# Fitting a minibinder to an ArsR-type surface

How does a small helical protein hold on to a surface that mixes charged side chains, nonpolar patches and exposed backbone? Each asks for different chemistry, and any polar group that gives up water needs a partner in return. That is the problem posed by our target, an HTH arsR-type domain-containing protein from Actinomycetota.

Here is the target: MFRALGDPVRLRLMSMIASVPEICVCDLTPEFALSGPTISHHLKVLRDAGLVESDRRGTWVWYRVRADAFRQLGALLHIPAPTEASA

And here is the starting minibinder, 92 residues long: PESPFDYMLDALDEDDPELRRLMERYKRQARREGYEDSEDDRDYITFIQATAQEVIGKARRRSKSRAERERKARKIERAMEEAARRIIARRQ

Predicted structure:
């Protein structure tokens, strides 16, 4: 989990995904000056770390922050987890 | 088409050899990184979506007119959707 967020690009990706209920790769890619494979790689790292979820709807894949992601982070840091509704 | 990437390569044959070569490089990268053999279609489709969006952006910047930008973008988007359908059908 911490290693997955130790990259500035992944931190920004996480922030963008967290700012909306869900987001498609088509909306993420234009916000970065990075190659498509680089964006795809960072999303996979975030998902494998359990920070985001992905869902296939037809031919498109959508991403969202897992509801437990911030609670898990808060528990590791010995702080009370905020509610996800504060977004 | 031998690979889902071939749909997007066919869409690029007439437009820009540099963009076609970039997409060929991404095809090789997907094979090298095991996406073609992955049991999880979502990663492969995400890779295709991200690479297609990059190429659409580059194609739009090279276009002479608004109508040409829209035509090129739609052509690549349709190819990307066909690529994704092929991946899904392989698993279904």
């Amino acid at each position: 989990m911490f290693r997955a967020l130790g990259d500035p690009v992944r931190l920004r990706l996480m922030s963008m995904i967290a700012s909306v209920p869900e987001i498609c790769v088509c909306d993420l890619t234009p916000e970065f000056a990075l190659s498509g494979p680089t964006i795809s790689h960072h999303l996979k790292v975030l998902r494998d770390a359990g920070l985001v979820e992905s869902d296939r709807r037809g031919t498109w894949v959508w991403y969202r922050v897992r509801a437990d992601a911030f609670r898990q982070l808060g528990a590791l840091l010995h702080i009370p987890a905020p509610t996800e509704a504060s977004a | 088409p031998e690979s889902p990437f071939d749909y997007m390569l066919d869409a690029l044959d007439e437009d820009d050899p540099e963009l076609r070569r970039l997409m060929e490089r991404y095809k090789r990268q997907a094979r090298r990184e095991g996406y073609e053999d992955s049991e999880d279609d979502r990663d492969y489709i995400t890779f295709i979506q991200a690479t297609a969006q990059e190429v659409i952006g580059k194609a739009r910047r090279r276009s002479k007119s608004r109508a040409e930008r829209e035509r090129k973008a739609r052509k690549i988007e349709r190819a990307m959707e066909e690529a994704a359908r092929r991946i899904i059908a392989r698993r279904q």

All structures and effects here are computed predictions, and real binding may differ.

The binder's third helix runs from the target's S54, R56 and V61 across to its S35, G36 and P37, while the fourth meets the target's T59 and W60. Mutations are always in the binder, and each mutant is made from, and compared with, the best design so far.

## The third helix and its neighbours

We begin with D41I and R42N. D41 has no steady partner, while R42 hydrogen-bonds to the target's S54 and lies against R56 and V61. The result is a predicted gain, and we carry both mutations forward. N42 still engages the target's S54 and V61, and I41 grazes R56. Removing a positive charge beside that arginine may help, though we cannot separate the two mutations.

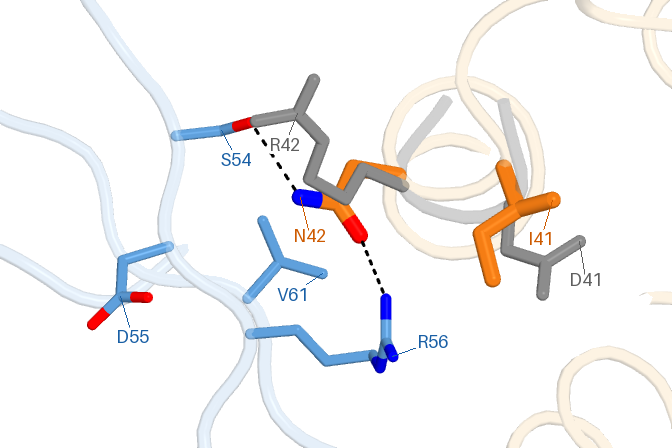
R42N and D41I beside target S54, D55, R56 and V61, with old side chains gray, new ones orange and target residues blue. Here and below, any dashes link polar atoms that lie close in one sampled model; the text follows the consensus of the predictions, so the two can differ.

Now take Q49F and E81F. Q49 touches the target's V25 and W60 and hydrogen-bonds to the backbone of T59 and V61; E81 hydrogen-bonds to the target's W60. The modelled interface deteriorates sharply. The binder shifts, leaving F49 against the target's W60 and F81 just brushing T59. Phenylalanine cannot replace those hydrogen bonds, which probably matters.

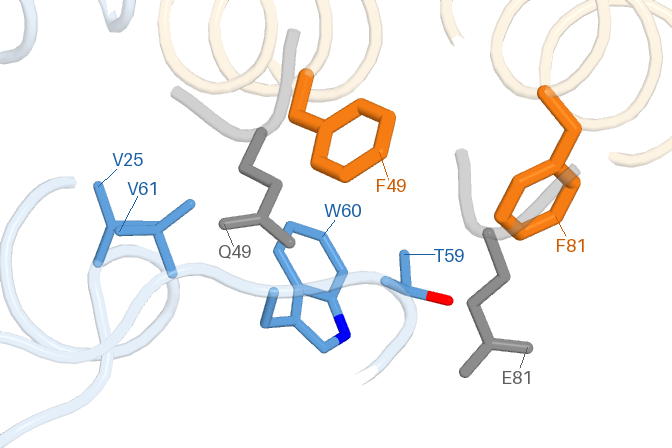
Q49F and E81F near target V25, T59, W60 and V61.

What about Y35W with F47P? Y35, in a binder loop, skims the target's S40 and H41, and F47 rests on its P37 and S40. We get a predicted loss. W35 reaches the target's K44, but binder positions 47 and 51 both lose the target's P37. Proline removes an aromatic face and may also distort the helix.

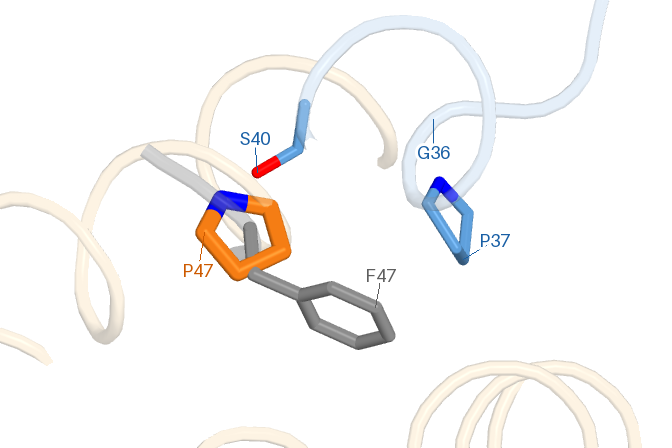
F47P beside target G36, P37 and S40.

The next mutant pairs Q29V with I88T. Q29 leans on the target's P37, and I88 on its R56 and T59. The prediction hardly moves. T88 hydrogen-bonds to the target's R56, perhaps offsetting V29's fainter contact with that proline.

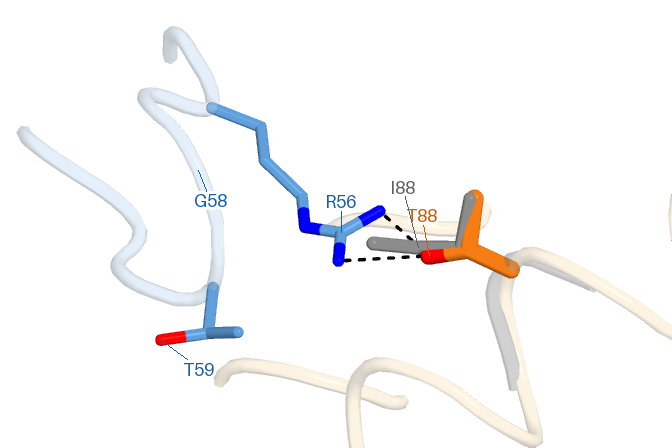
I88T near target R56, G58 and T59.

Consider I45Y and A50Y, where I45 touches the target's V61 and A50 its G36. The predicted loss is large. Both tyrosines gain contacts, including hydrogen bonds to target backbone, but the binder's Q49 loses its bond to the target's V61. The added bulk may disturb the surrounding fit.

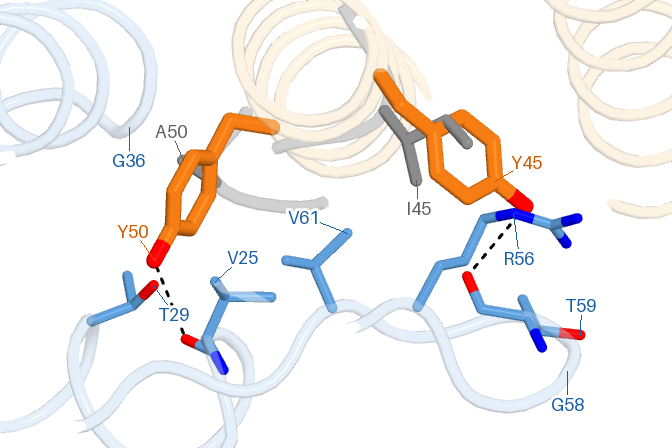
A50Y and I45Y among target V25, T29, G36, R56, T59 and V61.

Then come E54P and I88N. E54 lies against the target's S35 and hydrogen-bonds to the backbone of G36; I88 covers the target's R56 and T59. Here the modelled interface deteriorates badly. P54 has no steady contact, and N88 scarcely reaches the target's R56. The lost bond, a proline within a helix and thinner packing could all contribute.

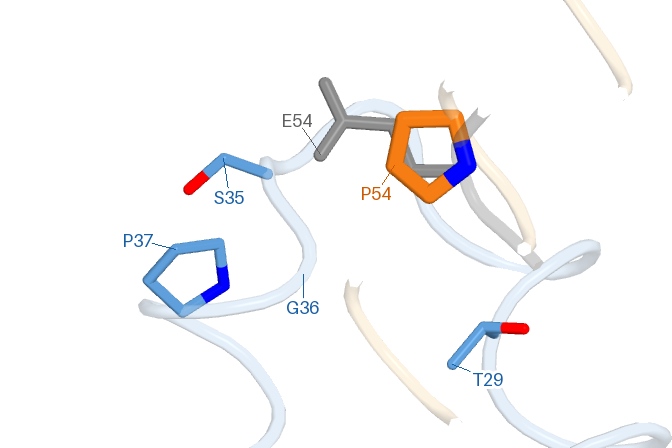
E54P near target T29, S35, G36 and P37.

## Around the target's R47, W60 and V61

With D40V and M80K, we change a residue salt-bridged to the target's R47 and one resting on its W60. This brings a large predicted loss. The binder can no longer be placed reliably, so we have no new contacts to read, and either mutation could be responsible.

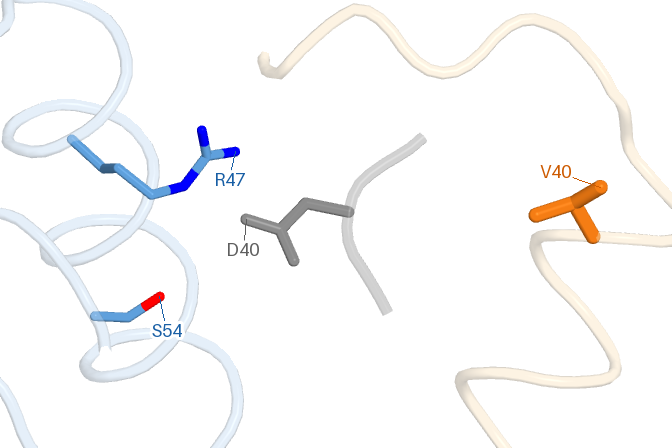
D40V, laid onto the earlier design's pose, near target R47 and S54.

Next are N42V and I45L. Both original residues touch the target's V61, and N42 also hydrogen-bonds to its S54. The modelled interface holds level. V42 trades that bond for contact with the target's R47, L45 adds its R56, and the binder's D43 forms a salt bridge with the target's K44. These changes plausibly cancel.

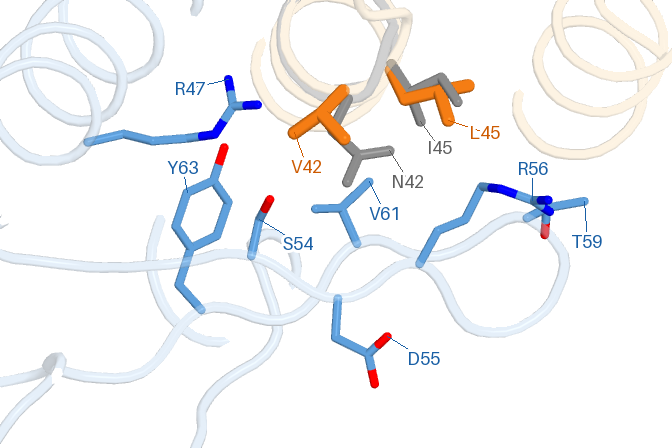
N42V and I45L among target R47, S54, R56 and V61.

Suppose we combine Y35G and E81F. Y35 only grazes the target's S40 and H41, whereas E81 lies against its W60 and hydrogen-bonds to it. A predicted loss follows. G35 has no steady partner, and F81 touches the target's T59 and W60 without the bond. Packing may be a poor substitute here, though glycine could also loosen the binder's loop.

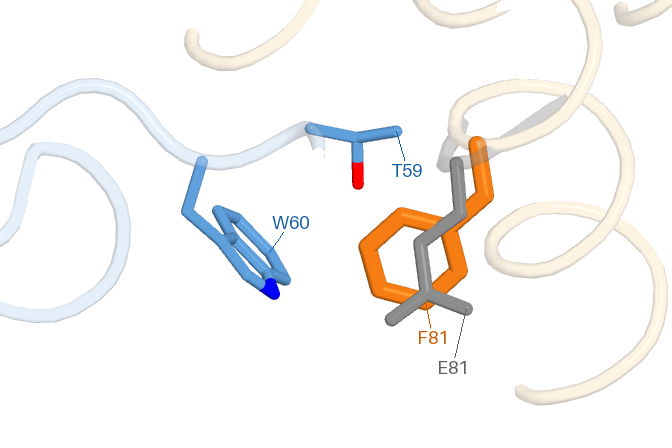
E81F beside target T59 and W60.

Now Y35G comes with Y7L. Y7 has no steady target contact, and Y35 only that light touch. The prediction is essentially unchanged. Neither new residue engages the target. Since Y35G is tolerated here, E81F becomes the likelier cause of the previous loss.

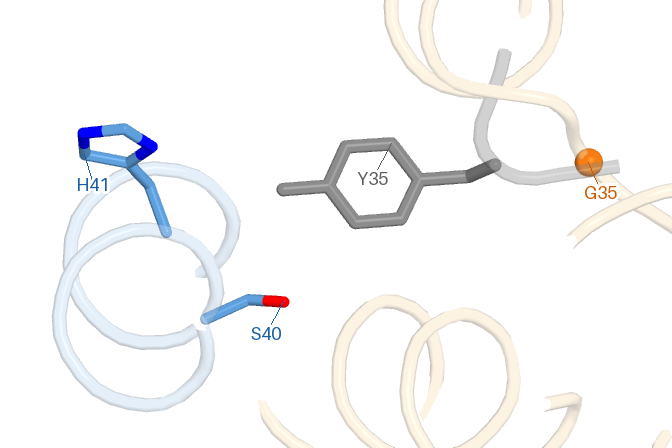
Y35G near target S40 and H41.

M80R and E81Q both alter residues that rest on the target's W60. The modelled interface deteriorates severely. No dependable arrangement of the complex emerges, so contacts cannot tell us why, but changing both neighbours of the tryptophan at once may be too much.

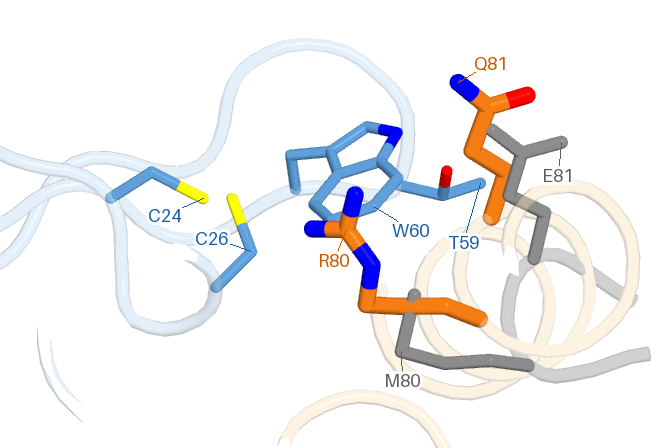
M80R and E81Q, laid onto the earlier design's pose, near target C24, C26, T59 and W60.

Turn to I45T and I88W. I45 meets the target's V61, and I88 its R56 and T59. We see neither a predicted gain nor a loss. T45 keeps the same partner, while W88 adds the target's W60. The binder's E81 loses its hydrogen bond to that ring, which may offset the extra packing.

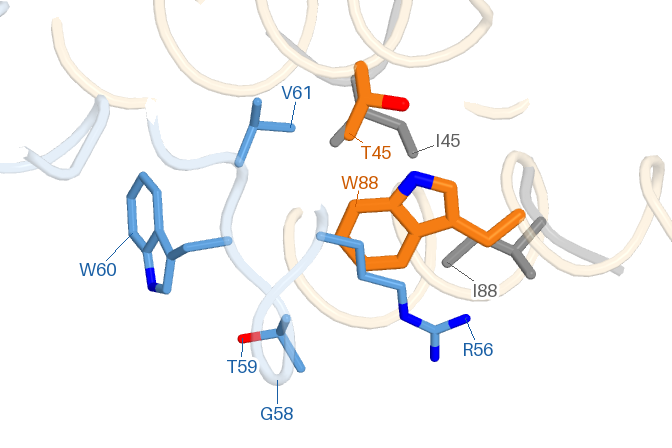
I88W and I45T among target R56, T59, W60 and V61.

## From the target's S35 and P37 across to R56 and T59

Our next mutant carries E54I and I88V. Recall that E54 bonds to the target's G36 backbone, and I88 covers its R56 and T59. The modelled interface deteriorates. I54 touches the target's T29, S35 and G36 but cannot make the bond, and V88 keeps only R56. Nonpolar contact seems not to repay what is lost.

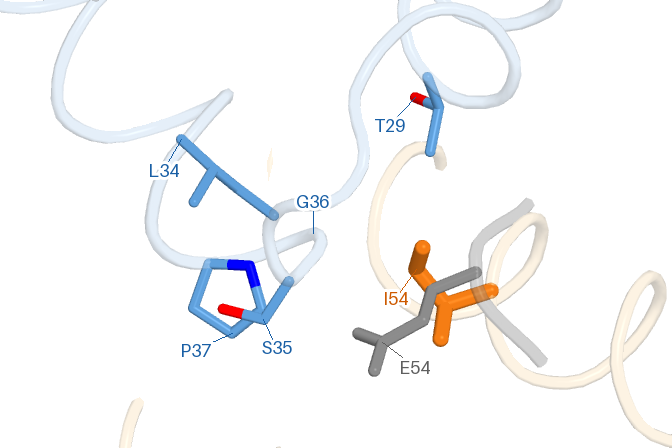
E54I near target T29, S35, G36 and P37.

How about I41E and T51V? I41 brushes the target's R56, and T51 sits over its G36 and P37. The predicted outcome is a draw, so neither mutation is kept. E41 forms a salt bridge with the target's R56, and V51 retains only P37. A salt bridge at the rim may earn little in competition with water.

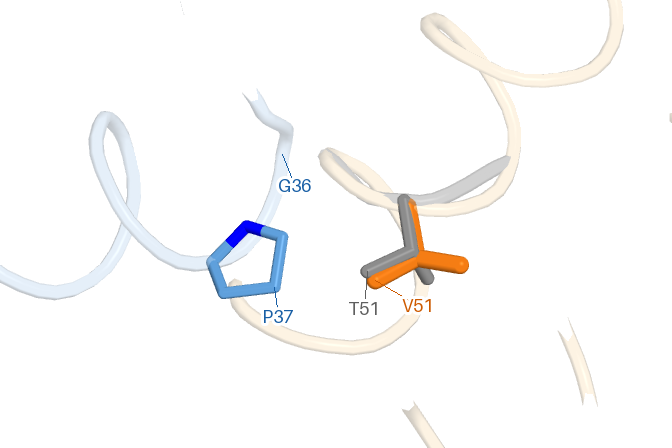
T51V beside target G36 and P37.

T51V returns, now with I45M. T51 again starts on the target's G36 and P37, and I45 on its V61. The modelled interface improves, and this becomes the best design so far. M45 spans the target's R56, T59 and V61, while V51 keeps the threonine's partners. Methionine may be flexible enough to cover this patch without tyrosine's bulk, although neither mutation is tested alone.

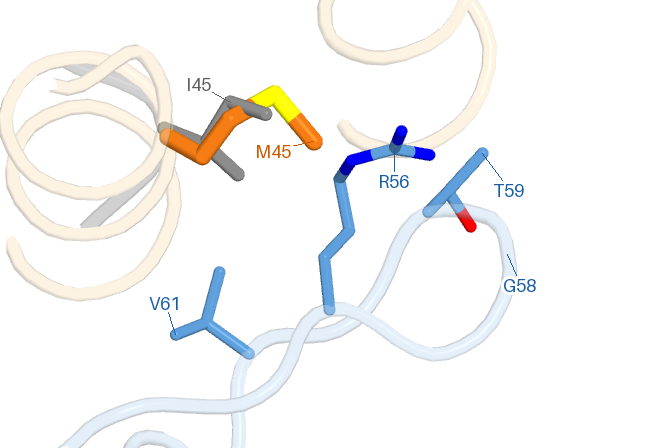
I45M among target R56, G58, T59 and V61.

On that background we have F47Y and M80R. F47 rests on the target's P37 and S40, and M80 on its W60. Little changes in the prediction. Y47 keeps the same partners; R80 touches the target's W60 and hydrogen-bonds to its T59, while the binder's E81 lets go of the tryptophan. It looks like an even exchange.

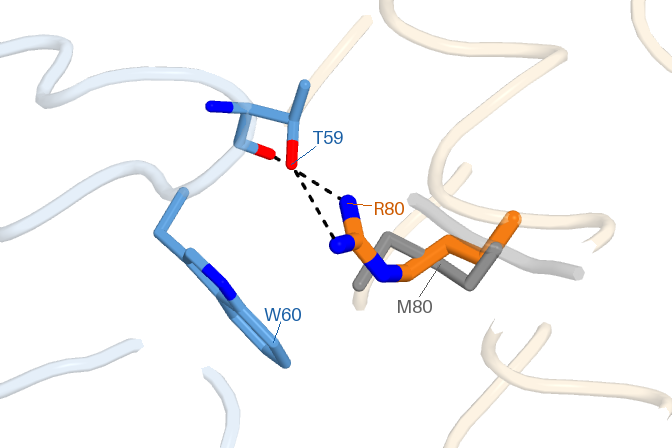
M80R beside target T59 and W60.

Now consider E54W and I88E. E54 engages the target's S35 and G36, and I88 at this point touches only its R56. This mutant gives a predicted loss. W54 lies on the target's L34 and S35, and E88 forms a salt bridge with its R56. Apparently neither makes up for the missing backbone hydrogen bond.

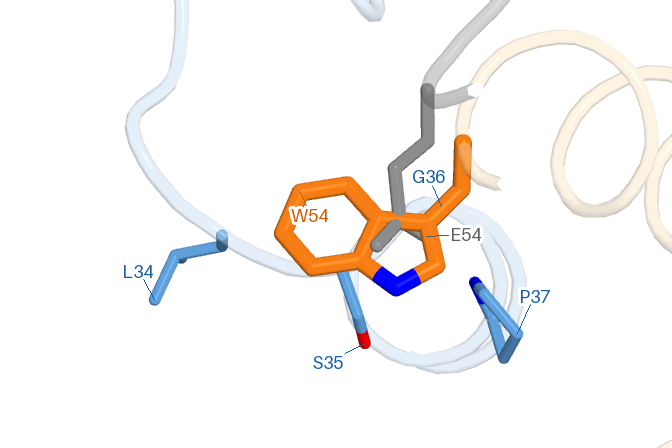
E54W near target L34, S35, G36 and P37.

Here is E2D with M80R. E2 has no steady target contact, and M80 lies on the target's W60. The modelled interface stays about as good. D2 remains uninvolved, and R80 again bonds to the target's T59 as the binder's E81 leaves the tryptophan. This suggests that the earlier loss with M80R involves E81Q, though the background differs too.

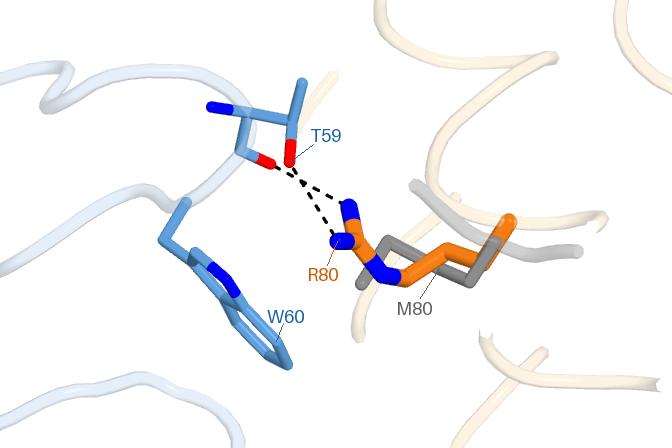
M80R near target T59 and W60.

Take E54S together with E81F. E54 hydrogen-bonds to the target's G36 backbone, and E81 to its W60. We find a large predicted loss. The binder's S54 hardly reaches the target's S35 and G36, and F81 lies on the target's T59 and W60 with no hydrogen bond. Losing both polar links is the likely reason.

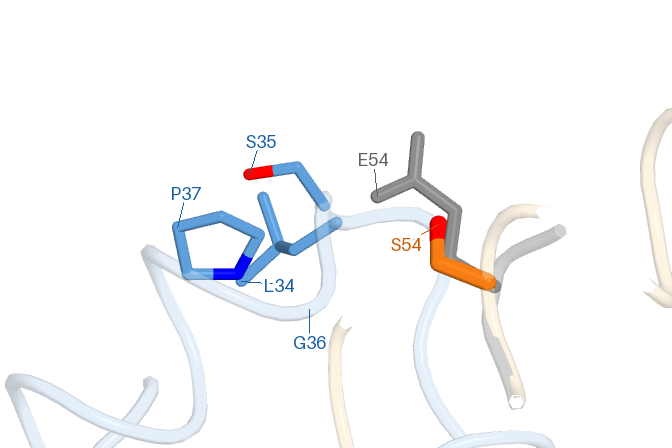
E54S beside target L34, S35, G36 and P37.

## The interface as a whole

The best design overall carries D41I, R42N, I45M and T51V. It is a predicted gain over the start, and its interface is modelled with confidence.

Its sequence is: PESPFDYMLDALDEDDPELRRLMERYKRQARREGYEDSEDINDYMTFIQAVAQEVIGKARRRSKSRAERERKARKIERAMEEAARRIIARRQ

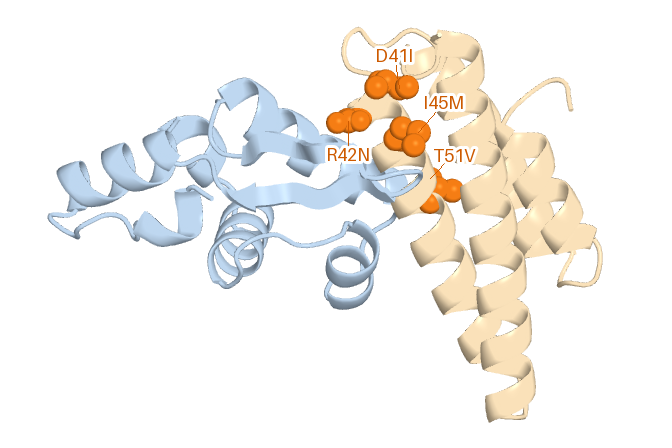
The whole final complex, with the target pale blue, the binder pale orange and side chains that differ from the start as orange spheres.

So what does this target want? Because mutations come in pairs, our answers are inferences. The predictions favor well-placed polar side chains on the binder: E54 at the target's G36 backbone, Q49 at its V61 backbone, and E81 at its W60. Every mutant that replaces one of these fares worse. The binder's T46 also bonds to the target's Y63, and D40 and D43 pair with its R47, though their individual worth is untested.

Around these links, the predictions favor closely fitting nonpolar residues: a flexible M45 across the target's R56, T59 and V61, an aromatic ring at binder position 47 on the target's P37, and compact side chains at binder positions 50 and 51 against its G36. Binder position 80 accepts methionine, or arginine when E81 is retained. Position 42 does well with asparagine or valine, and position 88 tolerates threonine or tryptophan.

They disfavor mutants with proline in the third helix, paired tyrosines at 45 and 50, or hydrophobic replacements for Q49, E54 and E81, even when those replacements touch more of the target.